Side-chain swaps in a minibinder against the ribonuclease P protein component

The surface this binder covers is a stretch of beta sheet bordered by helices and loops, with nonpolar side chains lying among arginines and lysines. It belongs to the protein component of ribonuclease P from a Chloroflexota bacterium.

Target sequence: MKRTHQPKKRQLQPASPLSRLRERVPRQSRLLRSADFDRTLRSGRRAASGYLALFVSDNELGRPRVGLAVSKKLGNAVVRNRIKRRLRELIRPMVARAKGGRDVVIVARAQAVDAEFARLRQEIEMLWAKGWGE

Starting minibinder, 87 residues: MYRVILDAMDKDMDVLGEEQWEISEEDVKKNVAKAAKEALKLAKKLYKKYKKTASITVYIFDDDLEVHTPNLPKPSLQKFYNIFKRL

Co-folded model of the target and the binder:
């Protein structure tokens, strides 16, 4: 079922507030798959644990962008989409309060599939501080 | 196309340095042992360059950004062979 976000004639209501709640990370904060993703993987700073790895590079946009890398070997599409959704939920507040222009690629490792949400939060907060901070 | 990254990790899992390269999916399938030997050569280079290296973390990305990320406390030809064979 398709929801509408478009401006509308007087007869139709604009998109509901619930449609905005489905966008965990703003579209302008989503990393492109192409050259920016490649540059970050090639030359970015790295922080890693048994659960996740972060690759971080500076950008010229003045705003954060985040991309996710999840292996097909971690599971089928349902499993991978669940992991992506959990990670997007965890990074949303970090993206919202992040200052400056950096691209971040988050790589899910096998241990992340079955990890407790609280553990993933601890890991990503630690790695974010290492990769993003200083 | 695969992009392969080897990170030299210290005992606290901090990154010391890296090697990275690209290899076609076809070339890996044609000769898994050759891909494994190249990866091992570069892993040994990292150990020589960074004396604190305790393990190698491997990242292999394909064109769909799928990734395989083993951590190898003691890299060997067999371990790299197994990694590339399963791609």
């Amino acid at each position: 079922m398709k929801r509408t976000h478009q401006p509308k004639k007087r007869q139709l209501q604009p998109a509901s507030p619930l449609s905005r709640l489905r966008e965990r990370v703003p579209r302008q904060s989503r990393l492109l798959r192409s050259a920016d993703f490649d540059r970050t993987l090639r030359s970015g700073r790295r922080a890693a644990s048994g659960y996740l790895a972060l690759f971080v590079s500076d950008n010229e946009l003045g705003r954060p962008r985040v991309g996710l890398a999840v292996s097909k070997k971690l599971g089928n599409a349902v499993v991978r989409n669940r992991i992506k959704r959990r990670l997007r939920e965890l990074i949303r507040p970090m993206v919202a309060r992040a200052k400056g222009g950096r691209d971040v690629v988050i790589v899910a490792r096998a241990q992340a599939v079955d990890a407790e949400f609280a553990r993933l939060r601890q890991e990503i907060e630690m790695l974010w501080a290492k990769g993003w901070g200083e | 196309m695969y992009r392969v990254i080897l990170d030299a990790m210290d005992k606290d899992m901090d990154v010391l340095g890296e090697e990275q390269w690209e290899i076609s999916e076809e070339d890996v399938k044609k000769n898994v042992a050759k891909a494994a030997k190249e990866a091992l050569k570069l892993a040994k280079k990292l150990y020589k360059k960074y004396k604190k290296t305790a393990s190698i973390t491997v990242y292999i990305f394909d064109d769909d950004l799928e990734v395989h990320t083993p951590n190898l406390p003691k890299p060997s030809l067999q371990k790299f062979y197994n990694i590339f064979k399963r791609l």

All structures and outcomes here are computed predictions, and none has been checked by experiment. Every swap is made in the binder, and each mutant is built on and compared with the reference, the best design up to that point. The first reference is the starting design, which the calculation cannot place reliably on the target.

1. What does swapping Tyr59 to Ser, in the binder's third strand, do? The mutant comes out behind in the prediction. A large aromatic side chain gives way to a small polar one, but neither design has a dependable pose, so no particular contact explains the loss.

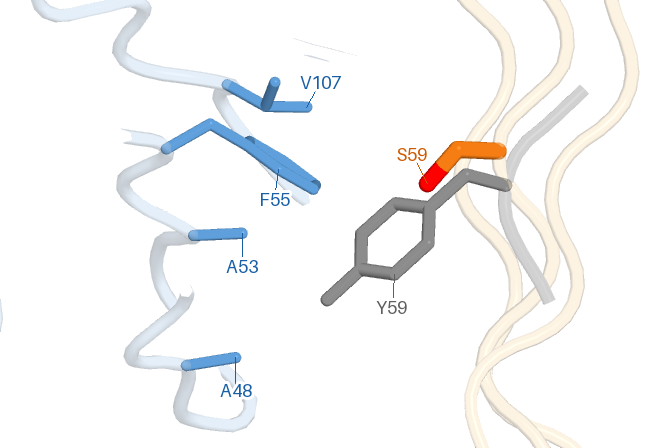
Tyr59 to Ser, with the old side chain in gray, the new one in orange and target residues Ala48, Ala53, Phe55 and Val107 in blue. Only one of the repeated predictions is pictured each time, with dashes for its possible hydrogen bonds; the description keeps to bonds found in a majority of the models.

2. How does Tyr59 to Asn compare with the reference? It is disfavored by the calculation, and its placement is again uncertain. Two smaller polar replacements have now lost, which suggests that the ring is useful here. Tyr59 stays.

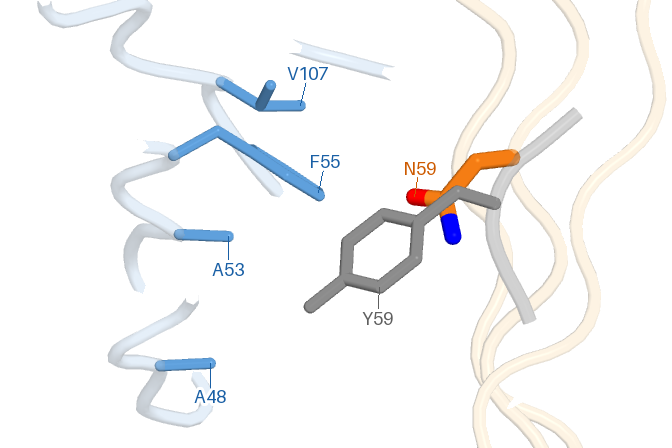
Tyr59 to Asn, with target residues Ala48, Ala53, Phe55 and Val107.

3. What follows from pairing Asp7 to Ile with Met9 to Lys in the first strand? The result is a predicted loss. Removing an acid and adding a base may suit this basic surface poorly, but there is no trustworthy pose to check, and the two swaps cannot be judged separately.

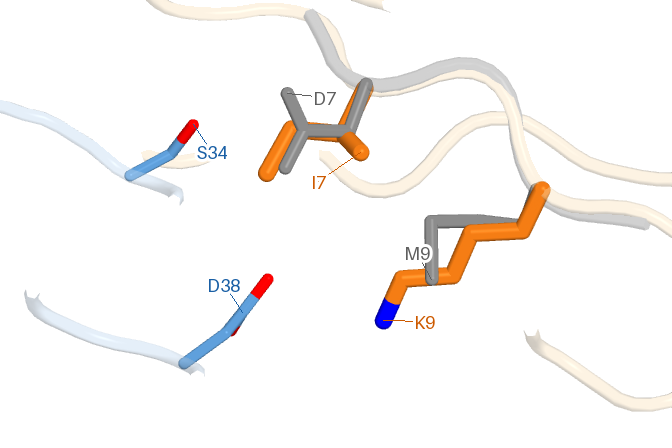
Asp7 to Ile and Met9 to Lys, with the old binder laid onto the new pose and target residues Ser34 and Asp38.

4. Where does Glu66 to Trp, in the fourth strand, leave the design? Predicted affinity is lower. A flexible acid becomes a bulky neutral ring, and without a settled pose it is unclear whether charge or size matters more.

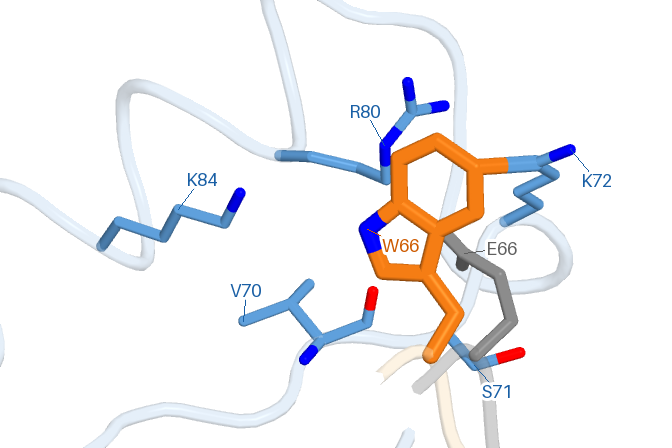
Glu66 to Trp, with target residues Val70, Ser71, Lys72, Arg80 and Lys84.

5. What is the effect of Asn71 to Gln, in the loop after the fourth strand? This mutant comes out ahead in the prediction and becomes the reference. The binder now takes a well-defined position, with Gln71 resting against the target's Arg109. The extra methylene may help the amide reach that arginine, though there is no reliable earlier pose for comparison.

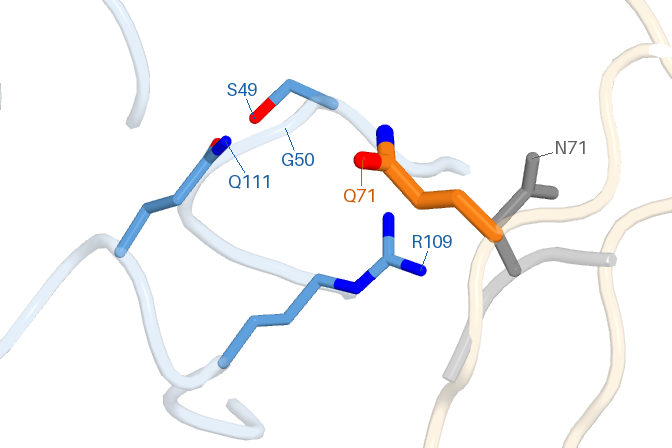
Asn71 to Gln, with target residues Ser49, Gly50, Arg109 and Gln111.

6. How do Ile5 to Gln and Asp7 to Tyr fare together in the first strand? They give a large predicted loss. In the reference, Ile5 grazes the target's Leu41 and Arg46, while Asp7 lies against Arg46 and forms a salt bridge with it. The mutant has no dependable pose. Losing the charge pair is a plausible cause, but making position 5 polar could also contribute.

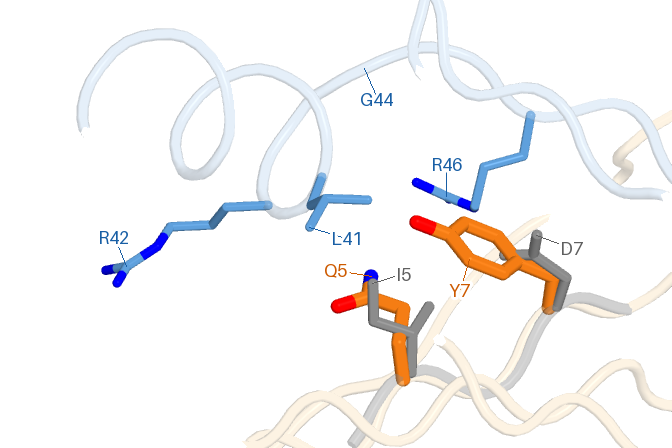
Ile5 to Gln and Asp7 to Tyr, laid onto the reference pose, with target residues Leu41, Arg42, Gly44 and Arg46.

7. What about Asp7 to Trp alone? The mutant is a far poorer predicted binder. The aspartate paired with the target's Arg46, and with tryptophan the binder can no longer be placed reliably. Aromatic rings can stack on arginine, but here a ring seems to be no substitute for a small acid.

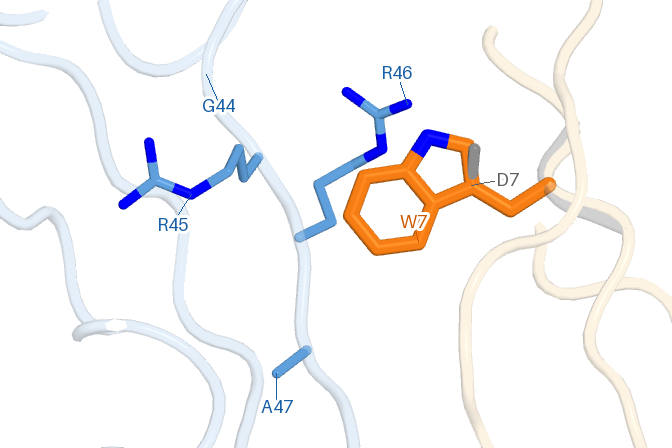
Asp7 to Trp, laid onto the reference pose, with target residues Gly44, Arg45, Arg46 and Ala47.

8. How does the calculation treat Asp14 to Leu, in the loop after the first strand? It strongly disfavors the swap. Asp14 makes a salt bridge with the target's Lys130, which leucine cannot do, and the mutant's position becomes uncertain. That charge pair probably helps hold the loop on the target.

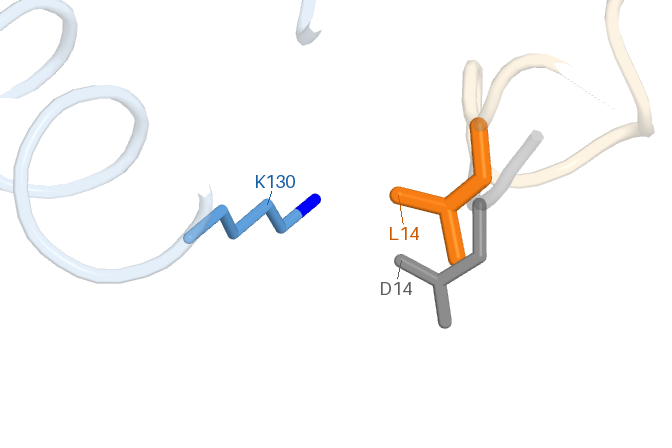
Asp14 to Leu, with target residue Lys130.

9. What happens with Val15 to Gln, next along the same loop? Predicted affinity is much lower. Val15 only brushes the target's Arg46, yet the mutant has no settled pose. So slight a contact does not explain the result.

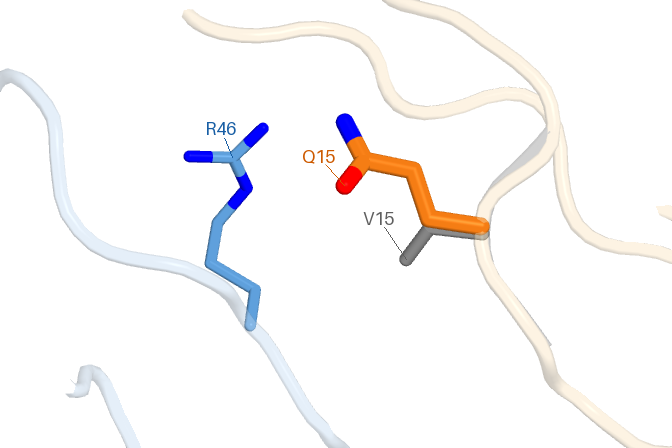
Val15 to Gln, laid onto the reference pose, with target residue Arg46.

10. What does a charge reversal in the first strand, Arg3 to Glu, bring? The mutant comes out far behind in the prediction. Arg3 lies against the target's Arg42 despite their like charges, so an acid might seem the better partner, but the defined pose disappears. One possible reason is the target's nearby Asp38, which would attract arginine and repel glutamate.

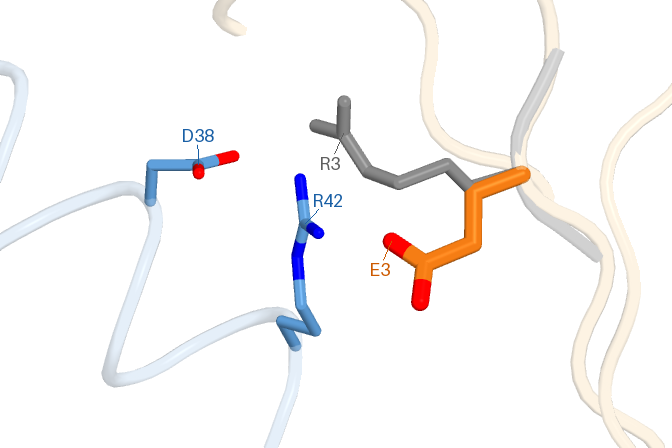
Arg3 to Glu, laid onto the reference pose, with target residues Asp38 and Arg42.

11. How does the design respond to Glu66 to Asp in the fourth strand? It shows a large predicted gain, and the swap is carried forward. Both acids touch the target's Ser71 and hydrogen bond to it and to the backbone of Lys72, but aspartate no longer leans on Lys72. Elsewhere, the backbone of the binder's Pro70 gains a hydrogen bond to the target's Arg109. The shorter side chain may let the strand and following loop sit more snugly while keeping the same polar partners.

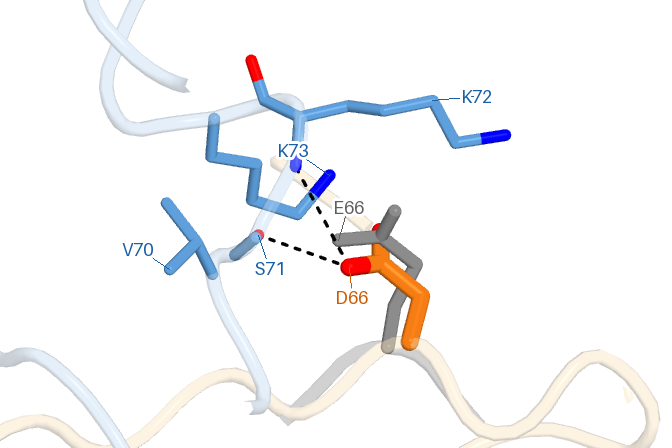
Glu66 to Asp, with target residues Val70, Ser71, Lys72 and Lys73.

12. What comes of Leu87 to Trp at the binder's C terminus? This mutant is a poorer predicted binder. Leucine hardly reaches the target's Lys73, whereas tryptophan presses against it. The added contact does not account for the loss, and it shows that touching more of the target need not improve a design.

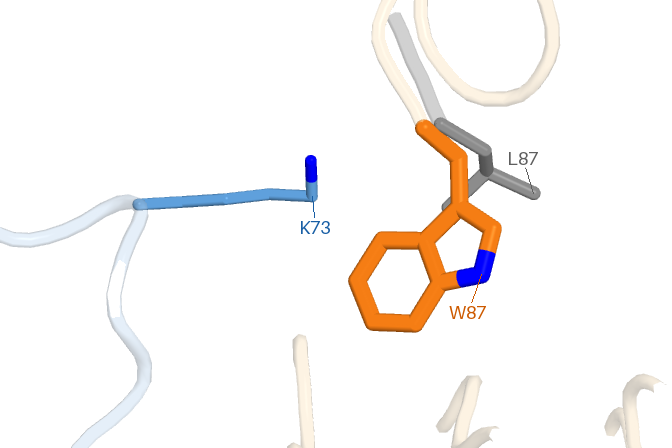
Leu87 to Trp, with target residue Lys73.

13. What if Thr57 to Ser, in the third strand, is combined with Thr69 to Ser, just past the fourth? The pair is favored by the calculation, and both swaps join the reference. Position 57 makes only glancing contact with the target's Arg109 before and after. Position 69 keeps its backbone hydrogen bond to that arginine but stops packing against it. Dropping the methyl groups may ease crowding, though neither swap can be credited alone.

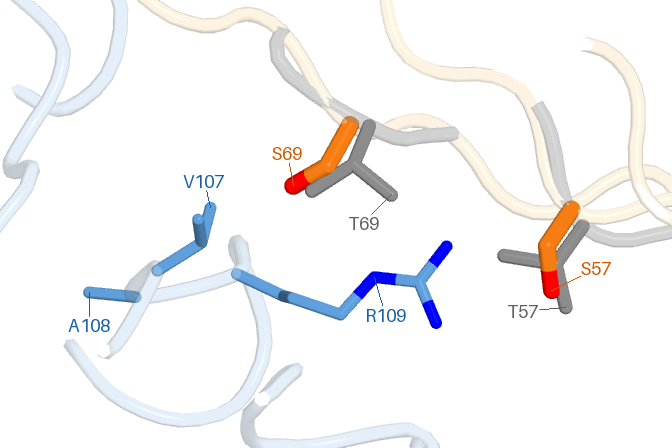
Thr57 to Ser and Thr69 to Ser, with target residues Val107, Ala108 and Arg109.

14. Where does Phe61 to Ile, in the third strand, rank? Predicted affinity is higher, making this the new reference. Phenylalanine contacts the target's Leu41 and Arg42, while isoleucine keeps only Leu41. The binder's Ile5 now settles on the target's Phe55, and the backbone of its Asp12 hydrogen bonds to the target's Lys130. A more compact hydrophobic residue against this target helix may let other parts of the binder move closer.

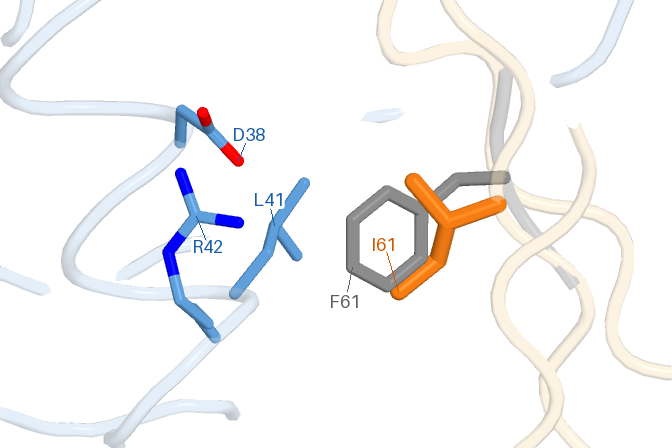
Phe61 to Ile, with target residues Asp38, Leu41 and Arg42.

15. How does Asp7 to Asn, in the first strand, turn out? It is a large predicted loss. The salt bridge and close contact with the target's Arg46 dwindle to a faint touch. The binder's Ile5 also loses its packing on the target's Phe55, as does its Tyr59 on Arg46. Since asparagine is nearly the same shape as aspartate, the negative charge appears to be what matters, in keeping with the other swaps at this position.

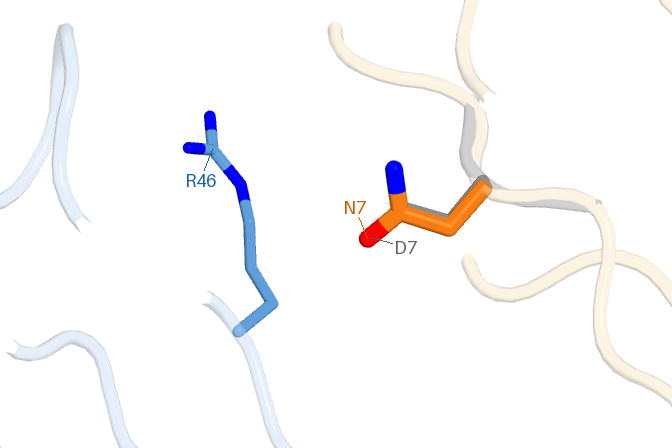
Asp7 to Asn, with target residue Arg46.

16. What is the outcome of Val67 to Met in the fourth strand? The mutant falls far behind in the prediction. Valine nestles among the target's Leu41, Ala69 and Val107, and with methionine no reliable pose remains. Both residues are nonpolar, so this patch probably needs valine's short, branched shape, which also suits a beta strand.

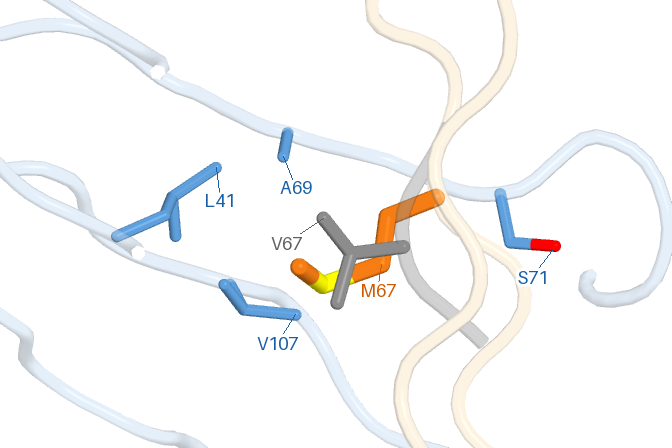
Val67 to Met, with target residues Leu41, Ala69, Ser71 and Val107.

17. What does Gln71 to Asn, restoring the starting loop residue, do to the current reference? Predicted affinity is about the same, and Gln71 is kept. Either amide only skims the target's Gly50 and Arg109. Asparagine also grazes the target's Gln111, and the backbone hydrogen bond from the binder's Pro70 to Arg109 is lost. Glutamine's earlier advantage seems to depend on the rest of the design.

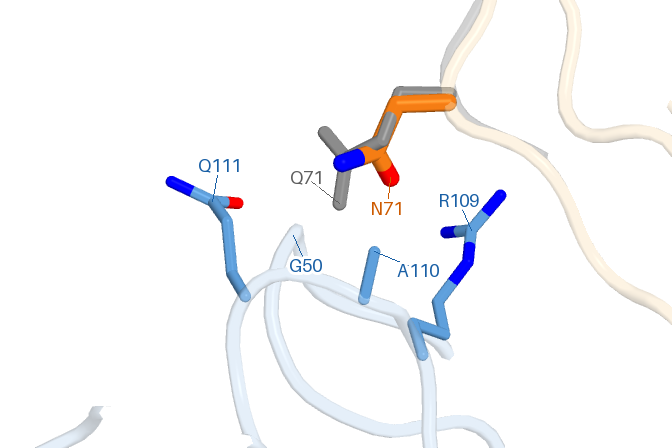
Gln71 to Asn, with target residues Gly50, Arg109, Ala110 and Gln111.

The best design of the series carries Thr57 to Ser, Phe61 to Ile, Glu66 to Asp, Thr69 to Ser and Asn71 to Gln. It is a far better predicted binder than the start, and its interface is modelled with confidence.

Final sequence: MYRVILDAMDKDMDVLGEEQWEISEEDVKKNVAKAAKEALKLAKKLYKKYKKTASISVYIIDDDLDVHSPQLPKPSLQKFYNIFKRL

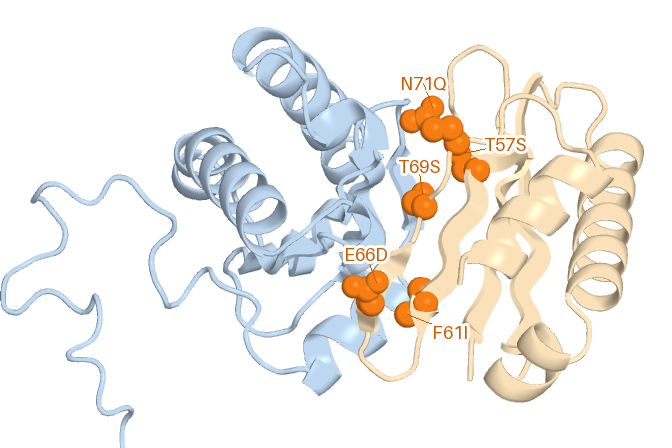
The whole final complex, with the target in pale blue, the binder in pale orange and the side chains that differ from the start as orange spheres.

Against this target, the predictions favor short acids at particular binder positions: Asp7 for the target's Arg46, Asp14 for its Lys130, and Asp66 for its Ser71 and the backbone of Lys72. The binder's Glu18, which was not varied, also pairs with Arg46. Acid is not preferred everywhere, since position 3 does much better as arginine, which forms a salt bridge with the target's Asp38 in the final model.

On the nonpolar surface, the predictions favor matching size. The binder's Val67 fits the target's Leu41, Ala69 and Val107, its compact Ile61 meets Leu41, and its Ile5 meets Phe55, while the ring of its Tyr59 covers the target's Arg46, Ala53 and Phe55. Near the target's Arg109, the preferred binder has serines at 57 and 69, tested only together, and hydrogen bonds through its loop backbone, with either amide serving at 71 in the final design.

The calculation disfavors removing the acids at binder positions 7, 14 and 66, reversing the charge at 3, putting glutamine at 15, trading the ring at 59 for a small polar group, lengthening the side chain at 67 and placing tryptophan at 87.